Mutating an antibody Fv against a PKD domain-containing protein

The starting design is an antibody Fv that sits across strands and nearby loops of a PKD domain-containing protein from an unclassified Gemmatimonadota bacterium. Every structure and outcome here is computed, and nothing has been measured.

Target, possibly one domain of the protein: MPRFPLPALRACTTCAVLLVGCQSPVAPVQSTATRPPAQPTQPTLSFEISGPSQIDTNGPFSWVAFAFGGSGQYQYRWDVTRQAGQQPITTSSERGLSLLVTDSDGDMVLRLTVTSGNQTRVESLAVRNCIGGCK

Starting design: VH: QVQLKESGPDLVQPSQTLSLTCTVSGFSSTSHMDHWVRQPPGKGLEWVGTLFKSGRVVYNSALKSRLSISRDTSKNQVFLKLSSLETEDTAMYYCTRMDFDAKKWSYFEYWGQGTSVTVSS VL: DIQMTQTTSSLSASLGDRVTFSCRASQDISSDVNWYQQKPDGTVKLLIFYTSSLASGVPSRFSGSGSGTDYSLTIANLEQEDFATYFCQQDDSFALTFGSGTKLEIK

The two are predicted to dock like this:
């Protein structure tokens, strides 16, 4: 075995495949030893994703994050995938996400990670591509 | 053309409840959120509250205990109710709508003309 | 809450002038700044969103710039219809907040 452990073989892939789902426990015990405990002094971080969950026509569409709580300052990461556990086809660090969607595109999953102070929250929005109709 | 029009009483008494209606016409997008903004005489604009597409409502904390925002989607109408009125609630009240069509993410994209409300004995 | 400060309450200028409006946020707002024009009759419209993006139908003589906590709106070549009050507004986080406004008056 090379001295470089492969980051790709970590719990990320097992988390995506296993019974524990996307919100599996954090990394190995060493990660927990370095991460400070949650501090109750800030409001709980939450957010809304606003934008279509079903698309019926060609064209550009937008999704926007609206965040609440935390430190009052927010960092965003969008990961757009076709299927669960796959590599993102598009990523962004802006509060808004814009995508050009056509009938040749499939369904998508928009995963948004918001970080604020020492809090992180992740949510996903399934977007159904119904250009040309849905079954 | 998208048009927003506020309606309601122009004169109300303290301790009463203000009820305003915003009627939206000409809007074709299915992805939007709605807001109320007010402006006391001679002063700046003040955000009152936001009604998200999901049904979540976020209120200005100074008004939250007296404030209710709701909608009737079948009539394309948005409502504001402000109870226990005070003279300081005298203002021009605007409804606004944000459209989520491509590459637009400002809160106050479309504005009504405003409706003047006076709270006086 | 994020405070938006417009320290200048009024500016005087002549037709054809170039003016700049300033706005400062109490914290970094990641370019989440919009600008609105309010006419004397009370009508309000969006001019600029996300610091520098021009809203539909707004003349190119309007422009916006800035980053972090400091933002500006510039009107080049002032026209009669530009004499109005200008507000900045942040949408980085709730509560949504406006600056107090800067009135542009004809000299």
């Amino acid at each position: 075995m090379p001295r470089f452990p492969l980051p790709a073989l970590r719990a990320c892939t097992t988390c995506a495949v296993l019974l524990v789902g996307c919100q599996s426990p954090v990394a190995p015990v060493q990660s927990t030893a370095t991460r400070p405990p949650a501090q109750p002094t800030q409001p709980t971080l939450s957010f809304e994703i606003s934008g279509p969950s079903q698309i019926d026509t060609n064209g550009p569409f937008s999704w926007v994050a609206f965040a609440f709580g935390g430190s009052g300052q927010y960092q965003y990461r969008w990961d757009v995938t076709r299927q669960a556990g796959q590599q993102p086809i598009t990523t962004s660090s802006e509060r808004g996400l814009s995508l050009l969607v056509t009938d040749s595109d499939g369904d998508m999953v928009l995963r948004l990670t918001v970080t604020s102070g020492n809090q992180t929250r992740v949510e996903s929005l399934a977007v159904r591509n119904c250009i040309g109709g849905c079954k | 053309q998208v048009q927003l029009k506020e309606s309601g009483p122009d004169l109300v008494q303290p301790s009463q409840t203000l009820s305003l209606t915003c009627t939206v016409s000409g809007f074709s997008s299915t992805s939007h959120m709605d807001h109320w903004v007010r402006q006391p005489p001679g002063k700046g604009l003040e955000w009152v509250g936001t009604l998200f597409k999901s049904g979540r409502v976020v209120y200005n904390s100074a008004l939250k205990s007296r404030l209710s925002i709701s909608r009737d989607t079948s009539k394309n109408q948005v409502f504001l109710k402000l109870s226990s009125l005070e003279t300081e609630d005298t203002a021009m009240y605007y409804c606004t709508r944000m459209d989520f069509d491509a590459k637009k993410w400002s809160y106050f994209e479309y504005w009504g003309q405003g409706t003047s409300v006076t709270v006086s004995s | 809450d994020i405070q938006m400060t417009q320290t200048t309450s009024s500016l005087s200028a002549s037709l054809g002038d170039r003016v700049t409006f300033s706005c400062r946020a109490s914290q970094d707002i990641s370019s989440d700044v919009n600008w609105y024009q309010q006419k004397p009759d009370g009508t309000v419209k969006l001019l600029i969103f996300y610091t520098s993006s021009l809203a539909s139908g707004v003349p190119s003589r309007f422009s916006g710039s800035g980053s972090g906590t400091d933002y500006s709106l510039t009107i080049a070549n002032l026209e009669q219809e530009d004499f109005a009050t200008y507000f900045c507004q942040q949408d980085d986080s709730f509560a949504l907040t406006f600056g107090s406004g800067t009135k542009l008056e004809i000299k």

Numbering is sequential along each chain, and binder residues are marked heavy or light. Heavy M33, F52, M98, F100 and Y107 and light F94 surround target F66, while heavy F52, R56 and V58 and light F94 meet target F68. Heavy S54 hydrogen bonds to target E48, and heavy R56 forms a salt bridge with it. Light D32 and D91 pair with target R95. Each mutant is made from the running best and compared with it.

Heavy W105D, in CDR-H3, is predicted to bind more tightly. The tryptophan rests against target V64. In a shifted pose, the aspartate lies along target P60 and F61, makes a backbone hydrogen bond with P60 and hydrogen bonds to S62. A small polar residue may let the loop settle closer to this strand. This mutant becomes the running best.

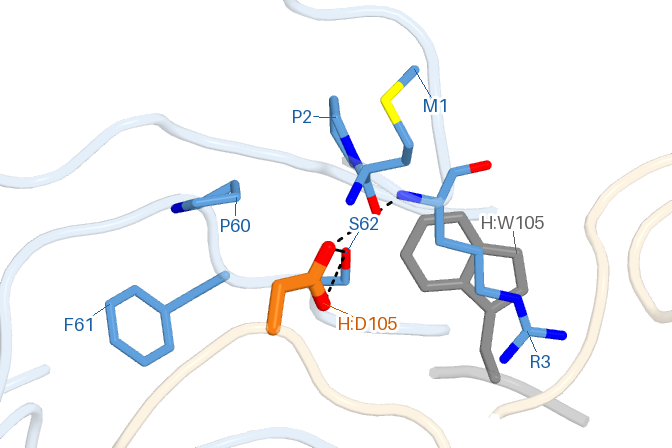
Heavy W105D near target P60, F61 and S62, with the old binder laid onto the new pose, the old side chain gray, the new one orange and target residues blue. These views use one predicted model apiece and draw its polar contacts as dashes; the description keeps to bonds found in a majority of the models.

Heavy K53S, in CDR-H2, leaves predicted binding about the same. Neither lysine nor serine keeps a steady hold on the target, which probably explains the indifference, although heavy M98 does lose touch with target F66. The lysine stays.

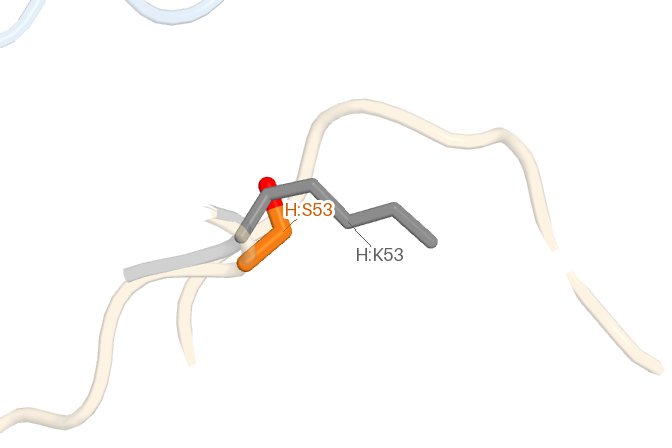
Heavy K53S, with no target residue close enough to be drawn.

Light D91Y, in CDR-L3, is predicted to be harmful. The aspartate holds target R95 through both a backbone hydrogen bond and a salt bridge, and tyrosine keeps only the former. The pose shifts too, moving heavy F100 from target S50, G51 and V64 to P52 and F61. Losing the countercharge to the arginine is the likely cost, and the mutation is dropped.

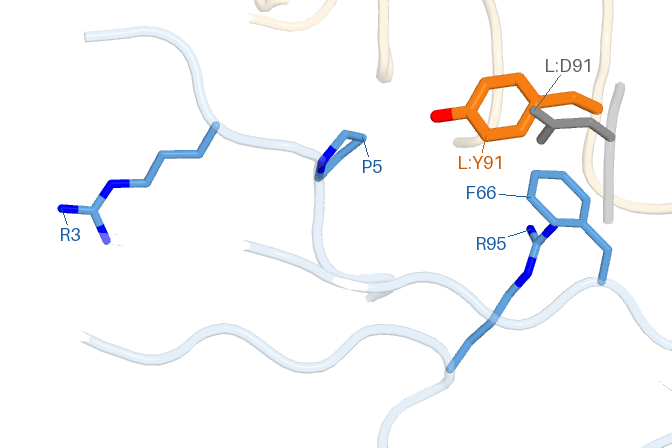
Light D91Y with target R3, P5, F66 and R95.

With heavy S54D, in CDR-H2, the Fv is predicted to bind more weakly. The serine hydrogen bonds to target E48, whereas the aspartate finds no lasting partner and the Fv adopts a different pose. Placing one carboxylate beside another plausibly drives them apart. Serine is retained.

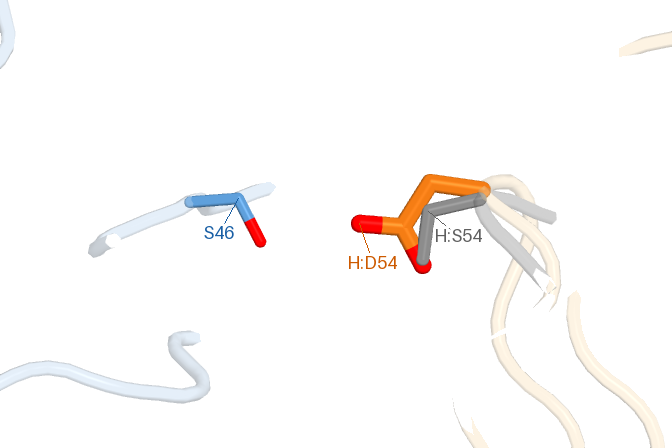
Heavy S54D near target S46, with the old binder laid onto the new pose.

Heavy F52K, also in CDR-H2, is predicted to be very harmful. The phenylalanine lies against target E48, F66 and F68. With lysine, the Fv cannot be placed reliably, so there are no new contacts to interpret. Although lysine could in principle pair with E48, a charged group is probably a poor replacement for a ring beside two aromatics. It is discarded.

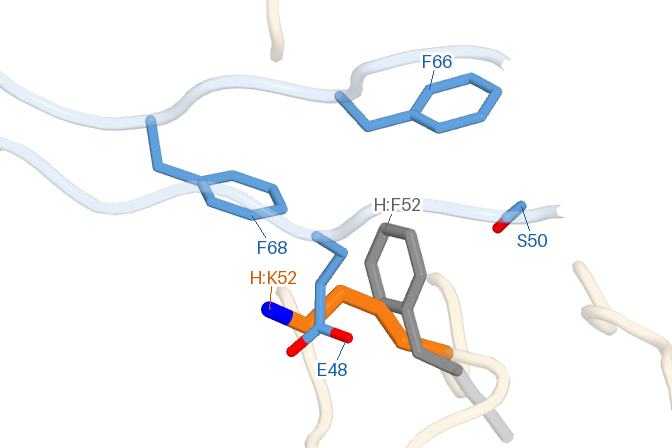
Heavy F52K with target E48, S50, F66 and F68, the mutant laid onto the earlier design's pose.

Light F94L, in CDR-L3, is predicted to be helpful. The phenylalanine touches target F66 and F68. Leucine keeps F68 and adds a backbone hydrogen bond with target A67, while neighboring light S93 gains a hydrogen bond to target Y74. The smaller hydrophobic side chain may let the loop reach the strand's backbone. The running best now carries heavy W105D and light F94L.

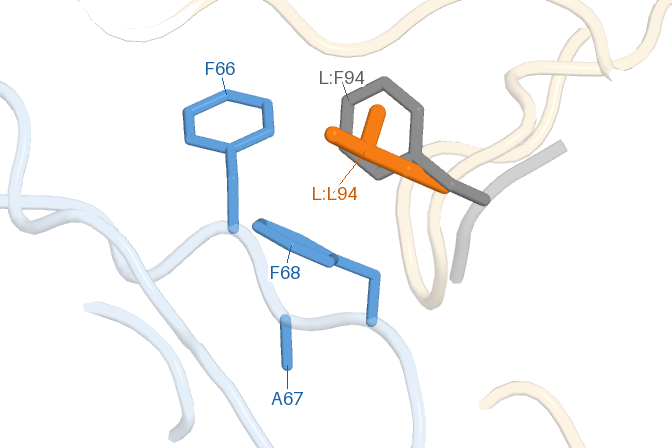
Light F94L with target F66, A67 and F68.

Heavy S54D, tried on this new background, is predicted to bind far more weakly. The serine's hydrogen bond to target E48 disappears, the pose again changes, and the aspartate only grazes target P43 and T44. The repeat supports the inference that an acid is unwelcome near E48, and serine stays.

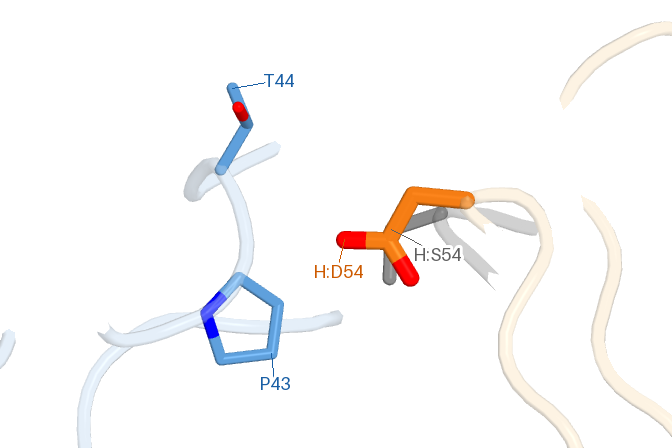
Heavy S54D near target P43 and T44, with the old binder laid onto the new pose.

Heavy F100I, in CDR-H3, is predicted to be harmless but brings no gain. The ring covers target S50, G51 and S62, while isoleucine reaches only S50. Heavy S31 picks up contact with G51, perhaps compensating. This patch of small residues does not seem to demand an aromatic, but the running best is unchanged.

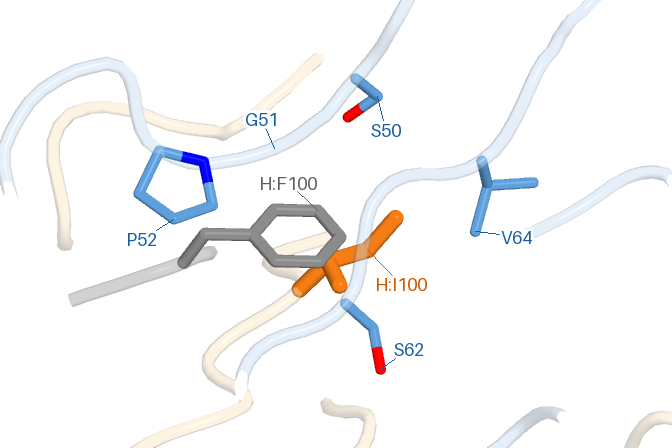
Heavy F100I with target S50, G51, P52, S62 and V64.

Predicted binding also holds level with heavy Y107A, in CDR-H3. The tyrosine leans on target R3, which alanine hardly reaches. Removing a whole ring without a clear penalty suggests that this contact near the target's N-terminus contributes little. The mutation is not kept.

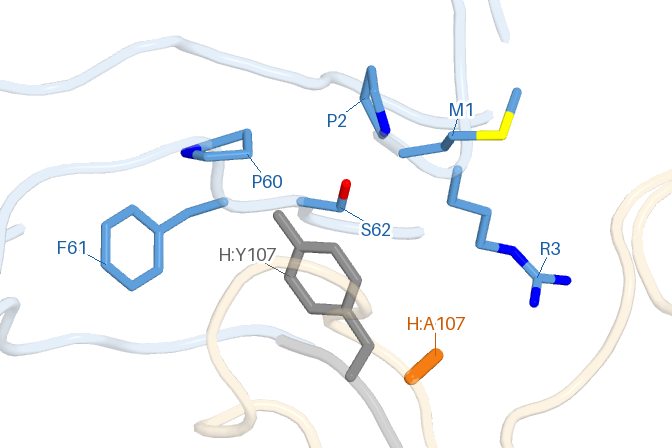
Heavy Y107A with target M1, P2, R3, P60, F61 and S62.

Heavy V58L, in CDR-H2, makes no appreciable predicted difference. Valine and leucine both sit against target F68, and nearby heavy F52 trades target F66 for F68. Either aliphatic side chain apparently covers the ring adequately, so valine remains.

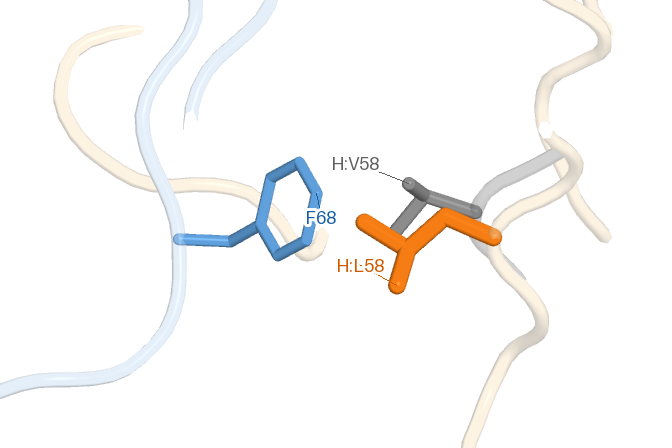
Heavy V58L with target F68.

The framework mutation light F49L is predicted to be neutral. The phenylalanine contacts target R3, and the shorter leucine only brushes it. As with heavy Y107A, an aromatic against this arginine looks dispensable. The running best stands.

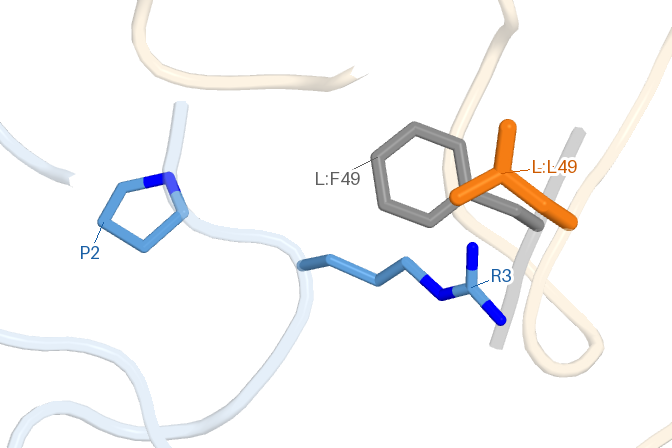
Light F49L with target P2 and R3.

For heavy F100T, the prediction is again little change. Threonine keeps the phenylalanine's contact with target S50, gives up S62 and now meets G51 through a backbone hydrogen bond. Aromatic, aliphatic and small polar side chains all fare similarly here, suggesting a permissive position. Phenylalanine stays.

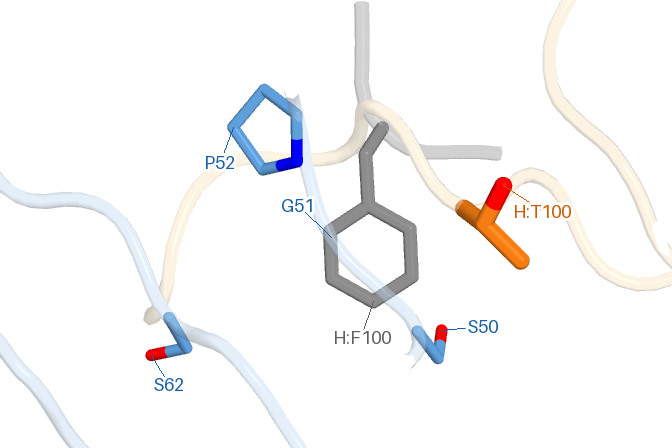
Heavy F100T with target S50, G51, P52 and S62.

Heavy A102P, in CDR-H3, is predicted to bind about as tightly as the running best. Proline preserves the alanine's backbone hydrogen bond with target D56 and also presses against that residue, while heavy D105 gains contacts with target F61 and S62. The loop evidently accommodates the rigid ring, but the contacts do not explain why no benefit follows. It is not carried forward.

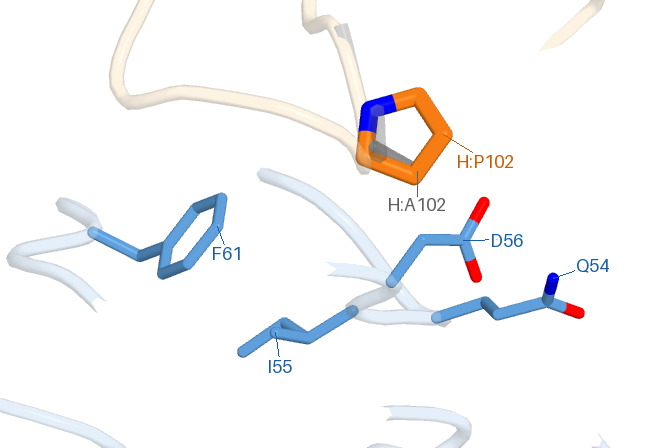
Heavy A102P with target Q54, I55, D56 and F61.

Light D32Q, in CDR-L1, is predicted to weaken binding. Both side chains lie against target R95, but the aspartate's salt bridge becomes a hydrogen bond from a neutral amide. Together with light D91Y, this suggests that the arginine wants negative charge and that polarity alone falls short. The aspartate is kept.

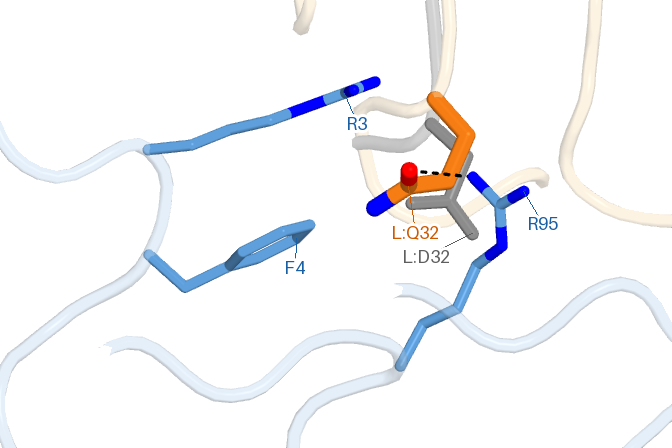
Light D32Q with target R3, F4 and R95.

Heavy K53S and light D92Y, made together, are predicted to be helpful. In CDR-L3, light D92 only skims target Y74, Y76 and R95. The tyrosine lies against target Q73 and Y74, hydrogen bonding to Q73 and to the backbone of Y74. Heavy position 53 stays marginal, with lysine grazing target S53 and serine grazing G51. The pose shifts, bringing heavy S31 against target G51 and P52 and breaking the hydrogen bond from heavy S54 to target E48.

Since heavy K53S alone was neutral on an earlier background, the tyrosine is the likelier contributor, though it is never tested by itself. Its ring and hydroxyl seem well suited to a loop with both aromatic and polar groups. Both mutations join the running best.

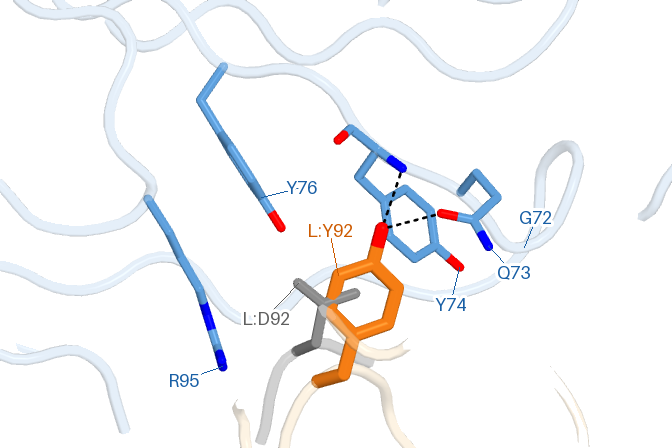
Light D92Y with target G72, Q73, Y74, Y76 and R95.

Combining heavy F52L with light D91E gives a mutant predicted to bind more weakly. The leucine keeps the phenylalanine's contact with target E48 but loses F66. The glutamate preserves the aspartate's bonds to target R95, loses its hydrogen bond to the backbone of target M1, and adds a salt bridge to R3 and contact with F66. The pose shifts as well. Thinner heavy-chain cover over F66 or the longer acid could be responsible, and this pair cannot separate the two. Neither is kept.

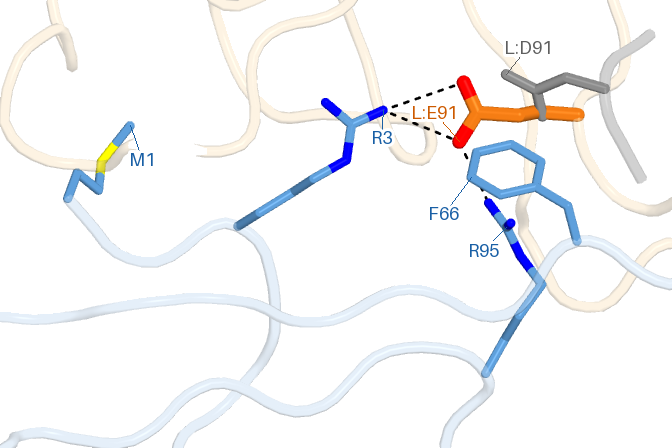
Light D91E with target M1, R3, F66 and R95.

The overall best carries heavy K53S and W105D with light D92Y and F94L. It is predicted to bind far more tightly than the start, and its interface is modelled with confidence.

Final design: VH: QVQLKESGPDLVQPSQTLSLTCTVSGFSSTSHMDHWVRQPPGKGLEWVGTLFSSGRVVYNSALKSRLSISRDTSKNQVFLKLSSLETEDTAMYYCTRMDFDAKKDSYFEYWGQGTSVTVSS VL: DIQMTQTTSSLSASLGDRVTFSCRASQDISSDVNWYQQKPDGTVKLLIFYTSSLASGVPSRFSGSGSGTDYSLTIANLEQEDFATYFCQQDYSLALTFGSGTKLEIK

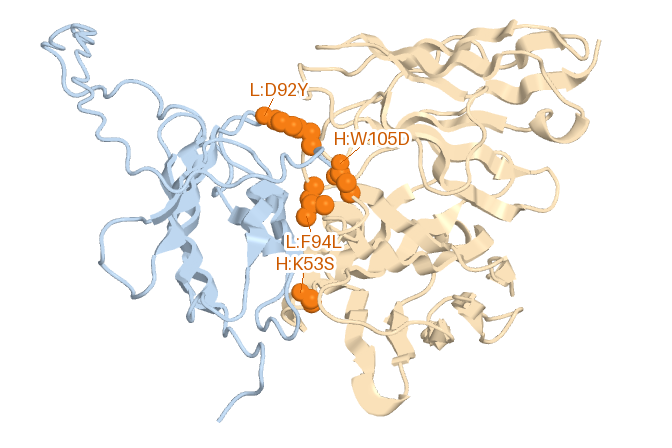
The whole final complex, with the target pale blue, the binder pale orange and side chains that differ from the start as orange spheres.

The predictions favor a binder that covers target F66 and F68 with hydrophobic side chains and meets target R95 with acids. That means keeping phenylalanine at heavy 52 and aspartate at light 32 and 91, with valine or leucine at heavy 58. Leucine at light 94 covers the aromatic patch while its backbone bonds to target A67, and tyrosine at light 92 appears to suit target Q73 and Y74. Beside target E48, the design keeps the salt bridge from heavy R56 and a neutral serine at heavy 54. Aspartate is favored over tryptophan at heavy 105, although it has no steady contact in the final pose, so its benefit may be indirect.

Heavy 53, 100, 102 and 107 and light 49 tolerate the substitutions tried. What the predictions disfavor is lysine at heavy 52, aspartate at heavy 54, removing the charge at light 32 or 91, and pairing heavy F52L with light D91E.